Target, the anaerobic ribonucleoside-triphosphate reductase-activating protein from Bacillota: MHLRIAGIVSESVVDGPGVRYVVFGQGCPHACEDCQNPDTWDPKGGYETTTRELFKQIRKAPSCVRGVTLSGGEPFMQAAEMAELARRVHEIGMDVVTYTGYVYEELLIMAAEDPAVQLLLDQTDLLVDGPFKKDLKDIGLRFRGSSNQRLIDMKATRQQSKLVLLPEIK

Starting binder, a nanobody: QVQLVESGGGLVQAGGSLRLSCAASGITFSKYTMAWYRQDPGKQRALVARIFSLGSAYYDDSVKGRFTISRDNAKNTVHLQMNSLKPEDTAVYYCNAGSWRTMENYWGQGTQVTVSS

Backbone model:
Amino acid sequence: MHLRIAGIVSESVVDGPGVRYVVFGQGCPHACEDCQNPDTWDPKGGYETTTRELFKQIRKAPSCVRGVTLSGGEPFMQAAEMAELARRVHEIGMDVVTYTGYVYEELLIMAAEDPAVQLLLDQTDLLVDGPFKKDLKDIGLRFRGSSNQRLIDMKATRQQSKLVLLPEIK
Amino acid sequence: QVQLVESGGGLVQAGGSLRLSCAASGITFSKYTMAWYRQDPGKQRALVARIFSLGSAYYDDSVKGRFTISRDNAKNTVHLQMNSLKPEDTAVYYCNAGSWRTMENYWGQGTQVTVSS
Repeated sequence: MHLRIAGIVSESVVDGPGVRYVVFGQGCPHACEDCQNPDTWDPKGGYETTTRELFKQIRKAPSCVRGVTLSGGEPFMQAAEMAELARRVHEIGMDVVTYTGYVYEELLIMAAEDPAVQLLLDQTDLLVDGPFKKDLKDIGLRFRGSSNQRLIDMKATRQQSKLVLLPEIK
Repeated sequence: QVQLVESGGGLVQAGGSLRLSCAASGITFSKYTMAWYRQDPGKQRALVARIFSLGSAYYDDSVKGRFTISRDNAKNTVHLQMNSLKPEDTAVYYCNAGSWRTMENYWGQGTQVTVSS
């Protein structure tokens, strides 16, 4: 499938648990102040690639790479394509972290209207939800920029049919 | 040409009510997610409420129970009924129309709401 990305980071230690291959999607409606990825807001920016090409690169990742992080602008803007990539990533035993500026409760409403949103939720192991809020910024937070954002254990959430957060170490 | 035109802002005393309206043109309104955002002086725009094309709504915790978003697809309008207003609700309120499938995102010009104590 074709998608637009701002770039990749082949080995990151700050975009989720363990060493991550990070895909920065292009296009974001949120326009957060002090956004970490402001170059990703324009849906016509970045460059086109395919889920097949990205997966070829991910398959060649060093054994230290634990999984893939979907980030950038807003991954749910390209939910079908991101879900396809995530599905392939699971086929090789890697996990998937998804960053979103939506809150989980909004994504459930969106999924009822668009099955691609449900597909990406189903393929996400750890969801980092919520918009970045400058007045709640905390550089001590792990994998989050501001205290309103949540680390959601999606496997446990699906199993228990209710929101389950990862334990906060900090 | 897409246009979103807000109305209904103004000055109101704390505890009072206002009803904001947004008239949309140049889109197939029933297919868009509509929202109200607000911007406090010196801060970024923040989501107040969102109403999806099938009518489900999401509210920020600060307004839940006090504000109600609604849409009228026949008239291409979205409304925000604001009750029990507080001085903290003082902001410029913006209408937004979005579609994550097409990456479309449109904004109105904003309407000032001022809540005096």

The site centred on a helical stretch of the target where hydrophobic Ile109 and Met110 lay among acidic Glu105, Glu106, Glu113 and nearby Asp114. The binder's CDR2 covered this stretch, with Arg50 forming a salt bridge to target Glu106. CDR3 reached from target Met110 and Asp114 to Met77, Pro43 and Pro29, while the framework met target Glu33 and Asp135.

Numbering is sequential along each chain and follows no antibody scheme. All structures and outcomes here were predicted rather than measured.

## Round 1: W100H

Carrying W100H, the binder was predicted to bind better than the starting design. In CDR3, Trp100 had rested against target Met110, Asp114 and Val117. Histidine kept those contacts, reached target Tyr102 and hydrogen-bonded to Asp114, probably a better match for this partly polar patch. The variant became the running best.

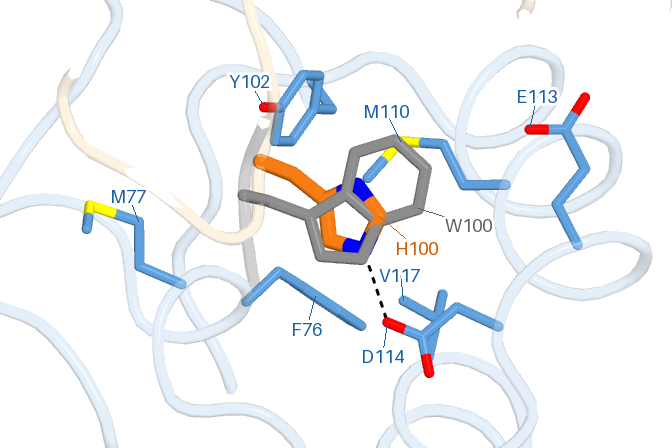
W100H, with the old side chain gray, the new one orange, and target residues including Tyr102, Met110 and Asp114 blue. Each close-up shows one of several predicted models, with close polar atoms joined by dashes; the discussion ignores those that don't recur across predictions.

## Round 2: F52V

Where F52V was made, predicted affinity slipped. Like Phe52 in CDR2, valine touched target Glu106, Ile109 and Met110, but presumably covered them less fully. Binder Gln44 also lost a hydrogen bond to the backbone of target Lys134.

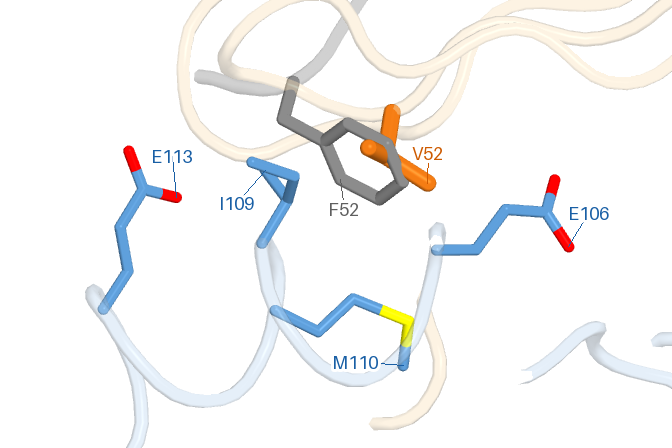
F52V beside target Glu106, Ile109 and Met110.

## Round 3: S56W

According to the prediction, S56W made the binder far worse at holding the target. Ser56 in CDR2 had sat against target Ile109, and the variant could not be placed reliably. There may have been too little room for an indole ring.

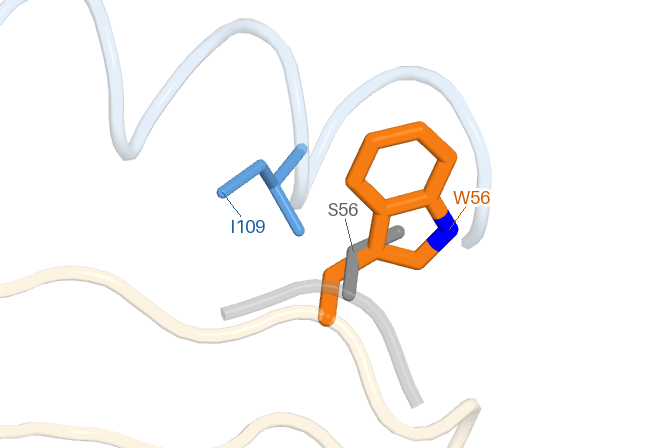
S56W beside target Ile109.

## Round 4: S53Y

The modelled interaction between the target and the S53Y variant suffered. Ser53 in CDR2 had hydrogen-bonded to target Glu113. Tyrosine leaned on that residue and bonded to its backbone instead, suggesting that the short serine placed its hydroxyl more favorably.

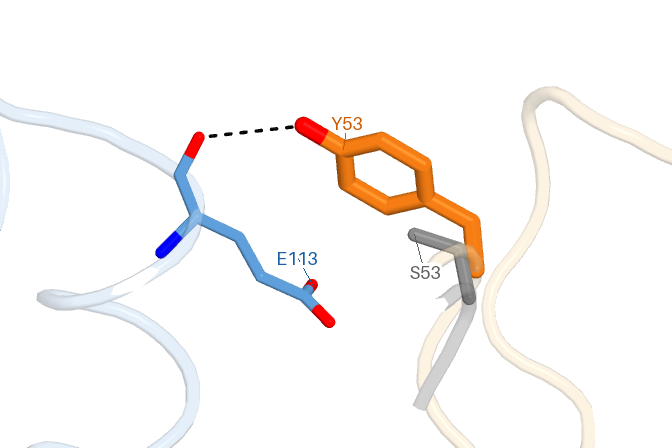
S53Y next to target Glu113.

## Round 5: R101P

Carrying R101P, the binder was greatly impaired in predicted binding relative to the running best. Arg101 in CDR3 had only grazed target Met77 and Asp114, which hardly explains the loss. The variant's placement was uncertain, though proline may have distorted the loop.

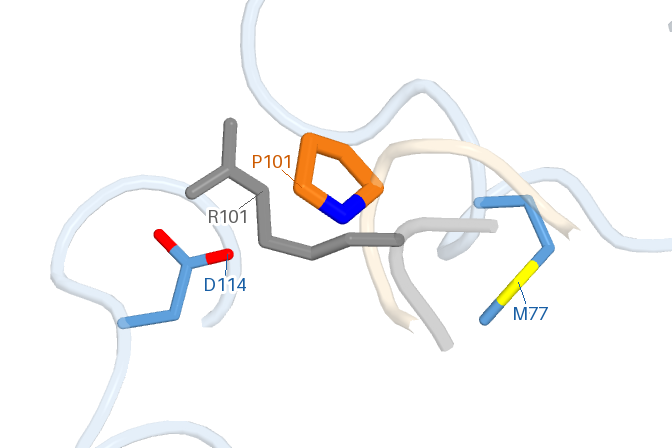
R101P with target Met77 and Asp114.

## Round 6: F52L

With F52L, computed affinity fell steeply. The CDR2 ring had covered target Glu106, Ile109 and Met110, and no dependable arrangement emerged for leucine. Together with the valine result, this suggested that hydrophobicity alone could not replace a flat aromatic face.

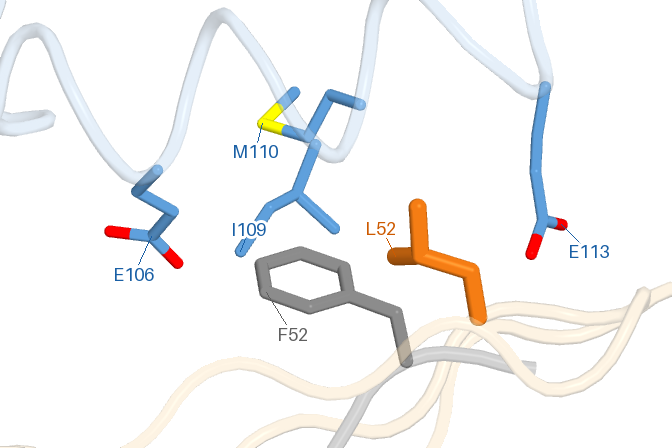
F52L near target Glu106, Ile109 and Met110.

## Round 7: L54K

L54K was predicted to make the binder worse at holding the target. Leu54 in CDR2 had lain against target Glu113 and hydrogen-bonded to it through its own backbone. Lysine offered a complementary charge, but the complex was too uncertain to show any pairing or explain the decline.

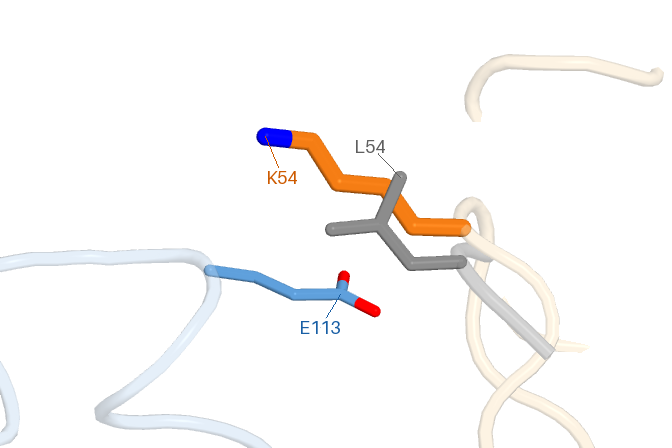
L54K beside target Glu113.

## Round 8: S53Q+L54P+R101K+M103L

The computed interaction between the target and the S53Q+L54P+R101K+M103L variant weakened. In CDR2, Gln53 and Pro54 stayed near target Glu113, but the hydrogen bonds to it disappeared; proline has no backbone NH to donate. In CDR3, Lys101 settled against target Asp114, and Leu103 added target Gly27 to the existing Pro43 and Met77 contacts. The lost bonds may have outweighed these gains, although no mutation was isolated.

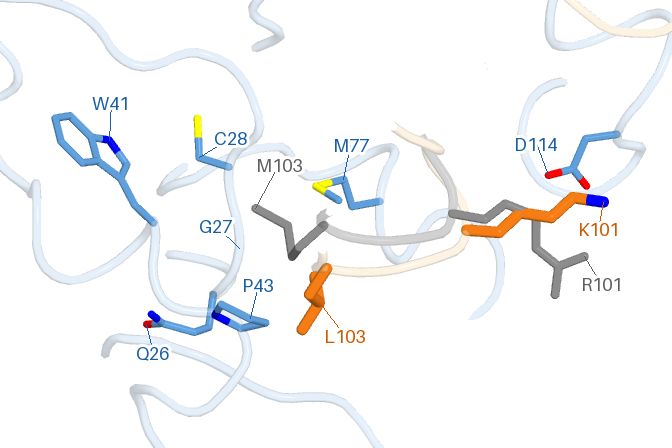
M103L and R101K with target Gly27, Pro43, Met77 and Asp114.

## Round 9: R50I+S53H+H100K+M103V

Carrying R50I+S53H+H100K+M103V, the binder was expected to bind far less well than the running best. These CDR2 and CDR3 mutations replaced the side chains bonded to target Glu106, Glu113 and Asp114, and shortened the one against target Pro43 and Met77. No trustworthy complex resulted, and the loss could not be assigned to any one change.

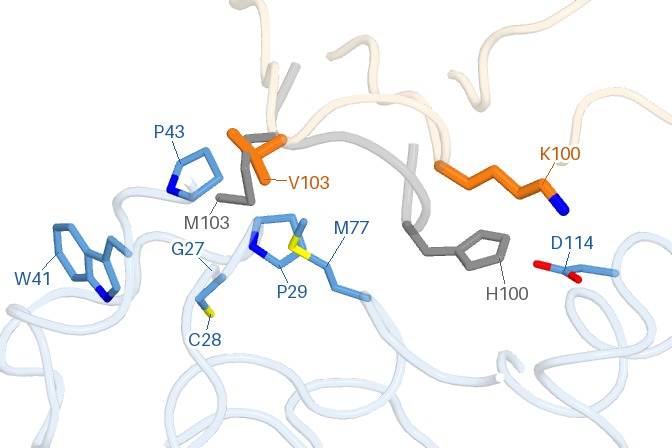
H100K and M103V overlaid on the earlier design's pose, near target Pro43, Met77 and Asp114.

## Round 10: F52R

Where F52R was made, predicted affinity dropped sharply. Arginine's contacts were unresolved. Although target Glu106 was nearby, a charged group probably made a poor substitute for the CDR2 ring over target Ile109 and Met110.

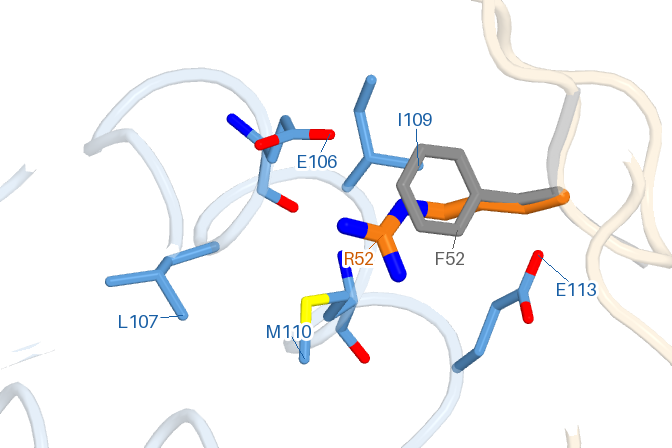
F52R overlaid on the earlier design's pose, with target Glu106, Ile109 and Met110.

## Round 11: Y58E

According to the prediction, Y58E left the binder much worse at holding the target. Tyr58 in CDR2 had lain across target Val103, Glu105 and Glu106. The variant had no reliable placement, but exchanging the ring for an acid beside those glutamates plausibly cost packing and added repulsion.

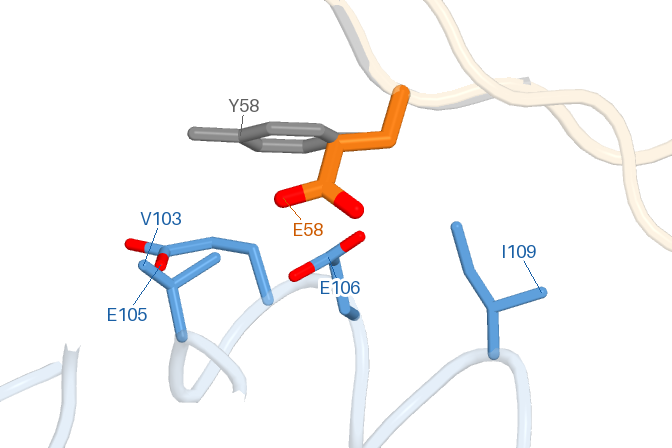
Y58E overlaid on the earlier design's pose, with target Val103, Glu105 and Glu106.

## Round 12: L54P+A57T+R101I+T102W

The modelled interaction between the target and the L54P+A57T+R101I+T102W variant suffered badly. In CDR2, Leu54 had bonded to target Glu113 and Ala57 had skimmed target Ile109. In CDR3, Arg101 and Thr102 had made only glancing contact around target Met77. Proline's missing NH or tryptophan's bulk could have contributed, but the variant's geometry was unresolved.

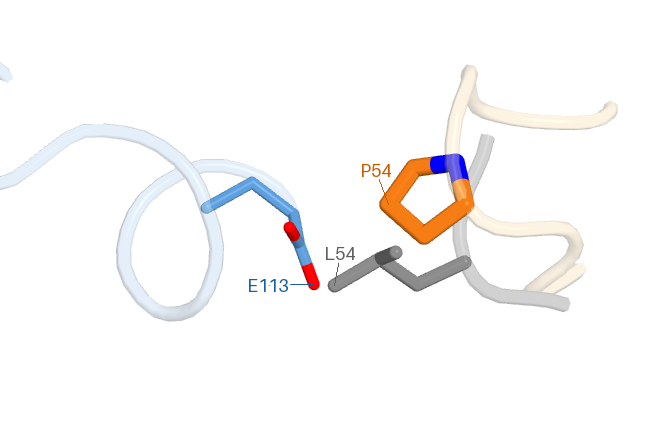
L54P next to target Glu113.

## Round 13: Y58G

Carrying Y58G, the binder was impaired in computed binding. Glycine kept no stable hold on target Val103, Glu105 or Glu106, and binder Gln44 lost contact with target Glu33. The loss was milder than with glutamate, consistent with the CDR2 ring being useful and negative charge adding a further penalty.

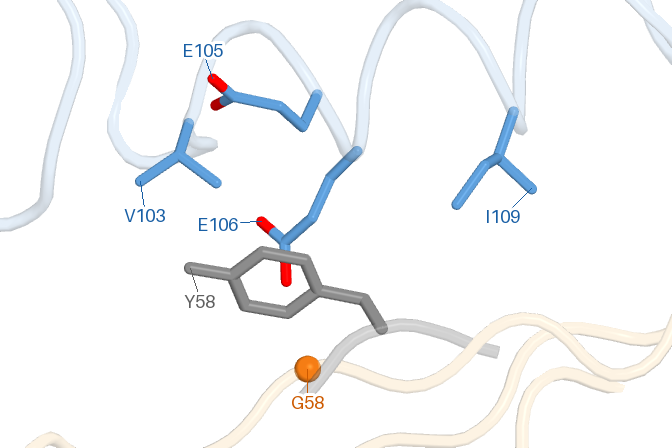
Y58G with target Val103, Glu105 and Glu106.

## Round 14: S56D

Where S56D was made, predicted affinity was roughly preserved. Aspartate kept this CDR2 position against target Ile109 while bringing a like charge close to target Glu113. Its modest size was apparently tolerated, but the mutation was not carried forward.

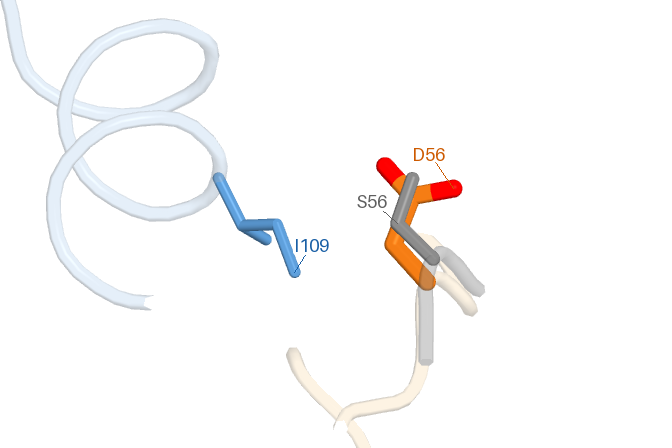
S56D beside target Ile109.

## Round 15: R101K

According to the prediction, R101K made the binder better at holding the target. Arginine had only brushed target Met77 and Asp114, whereas lysine nestled against Asp114. The slimmer cation may have fitted this part of CDR3 better, although no salt bridge was seen. R101K joined W100H in the running best.

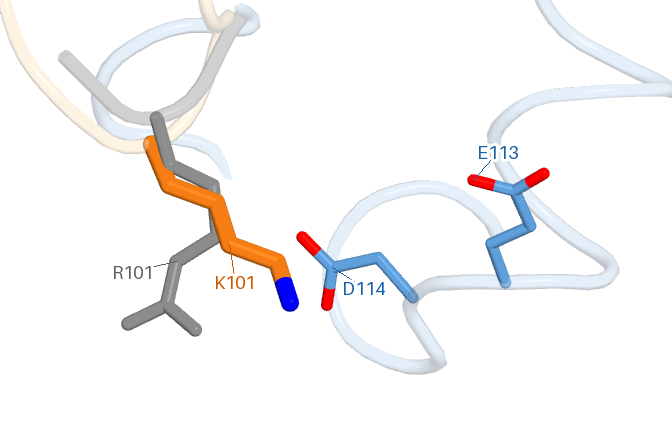
R101K with target Glu113 and Asp114.

## Round 16: L54N+S56G+A57T+M103G

The predicted interaction between the target and the L54N+S56G+A57T+M103G variant benefited. In CDR2, Asn54 remained against target Glu113 but exchanged the hydrogen bond there for one to the backbone of target Ile109. Gly56 loosened its contact with Ile109, and Thr57 touched it as lightly as alanine had. In CDR3, Met103 had rested on target Gly27, Pro43 and Met77, while glycine merely skimmed Pro29 and Met77.

Salt bridges from binder Lys43 to target Asp135 and from binder Asp60 to target Lys133 also vanished. The contacts do not readily explain the gain, and no single mutation can be credited. All four entered the running best.

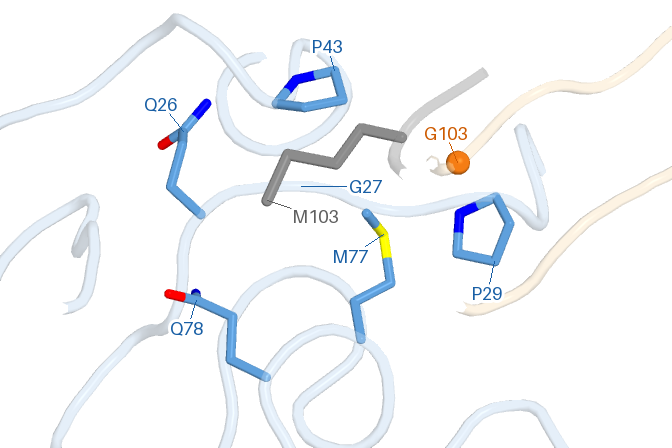
M103G with target Gly27, Pro29, Pro43 and Met77.

## Round 17: T102K

Carrying T102K, the binder was predicted to bind less well than the running best. Threonine and lysine at this CDR3 position both made only faint contact with target Pro43 and Met77, leaving the decline unexplained.

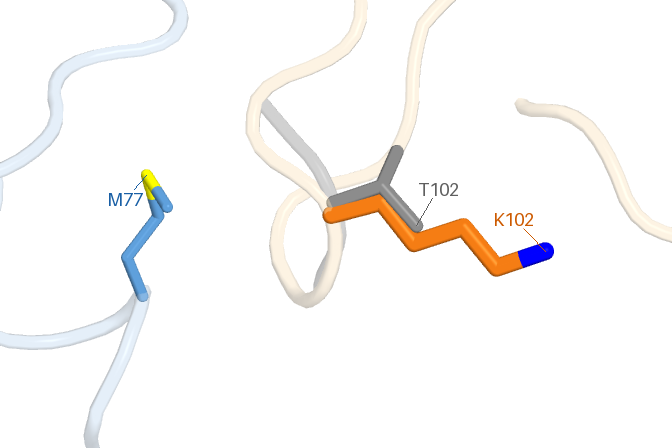
T102K near target Met77.

## Overall design

The best design carried W100H+R101K+L54N+S56G+A57T+M103G. It had a confidently modelled interface and was predicted to bind far better than the start.

Final sequence: QVQLVESGGGLVQAGGSLRLSCAASGITFSKYTMAWYRQDPGKQRALVARIFSNGGTYYDDSVKGRFTISRDNAKNTVHLQMNSLKPEDTAVYYCNAGSHKTGENYWGQGTQVTVSS

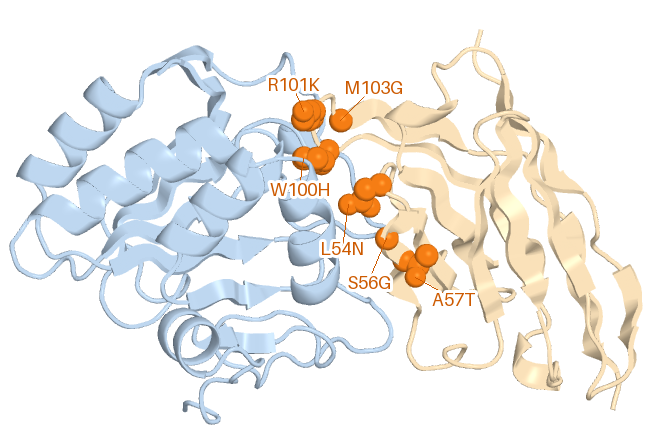
The whole final complex, with the target pale blue, the binder pale orange and side chains that differ from the start as orange spheres.

## What the target wants

In CDR2, the predictions favor aromatic rings at Phe52, over target Ile109 and Met110, and at Tyr58, across target Val103, Glu105 and Glu106. They also favor a short hydrogen-bond donor, Ser53, facing target Glu113. In CDR3, they prefer hydrogen-bonding His100 to tryptophan and slender Lys101 to arginine, both beside target Asp114.

Binder Arg50 retained its salt bridge to target Glu106, while binder Gln44 and Asn105 bonded to the target backbone at Lys134 and Pro29, respectively, though none was tested alone. Binder Asn54, Gly56, Thr57 and Gly103 are supported only as a set.

The predictions argue against aliphatic or charged replacements at binder position 52, bulky rings at 53 or 56, glutamate or glycine at 58, and proline at 101. Despite the acidic site, they do not favor positive charge everywhere, since arginine at 52 and lysine at 54 or 102 each weakened modelled binding.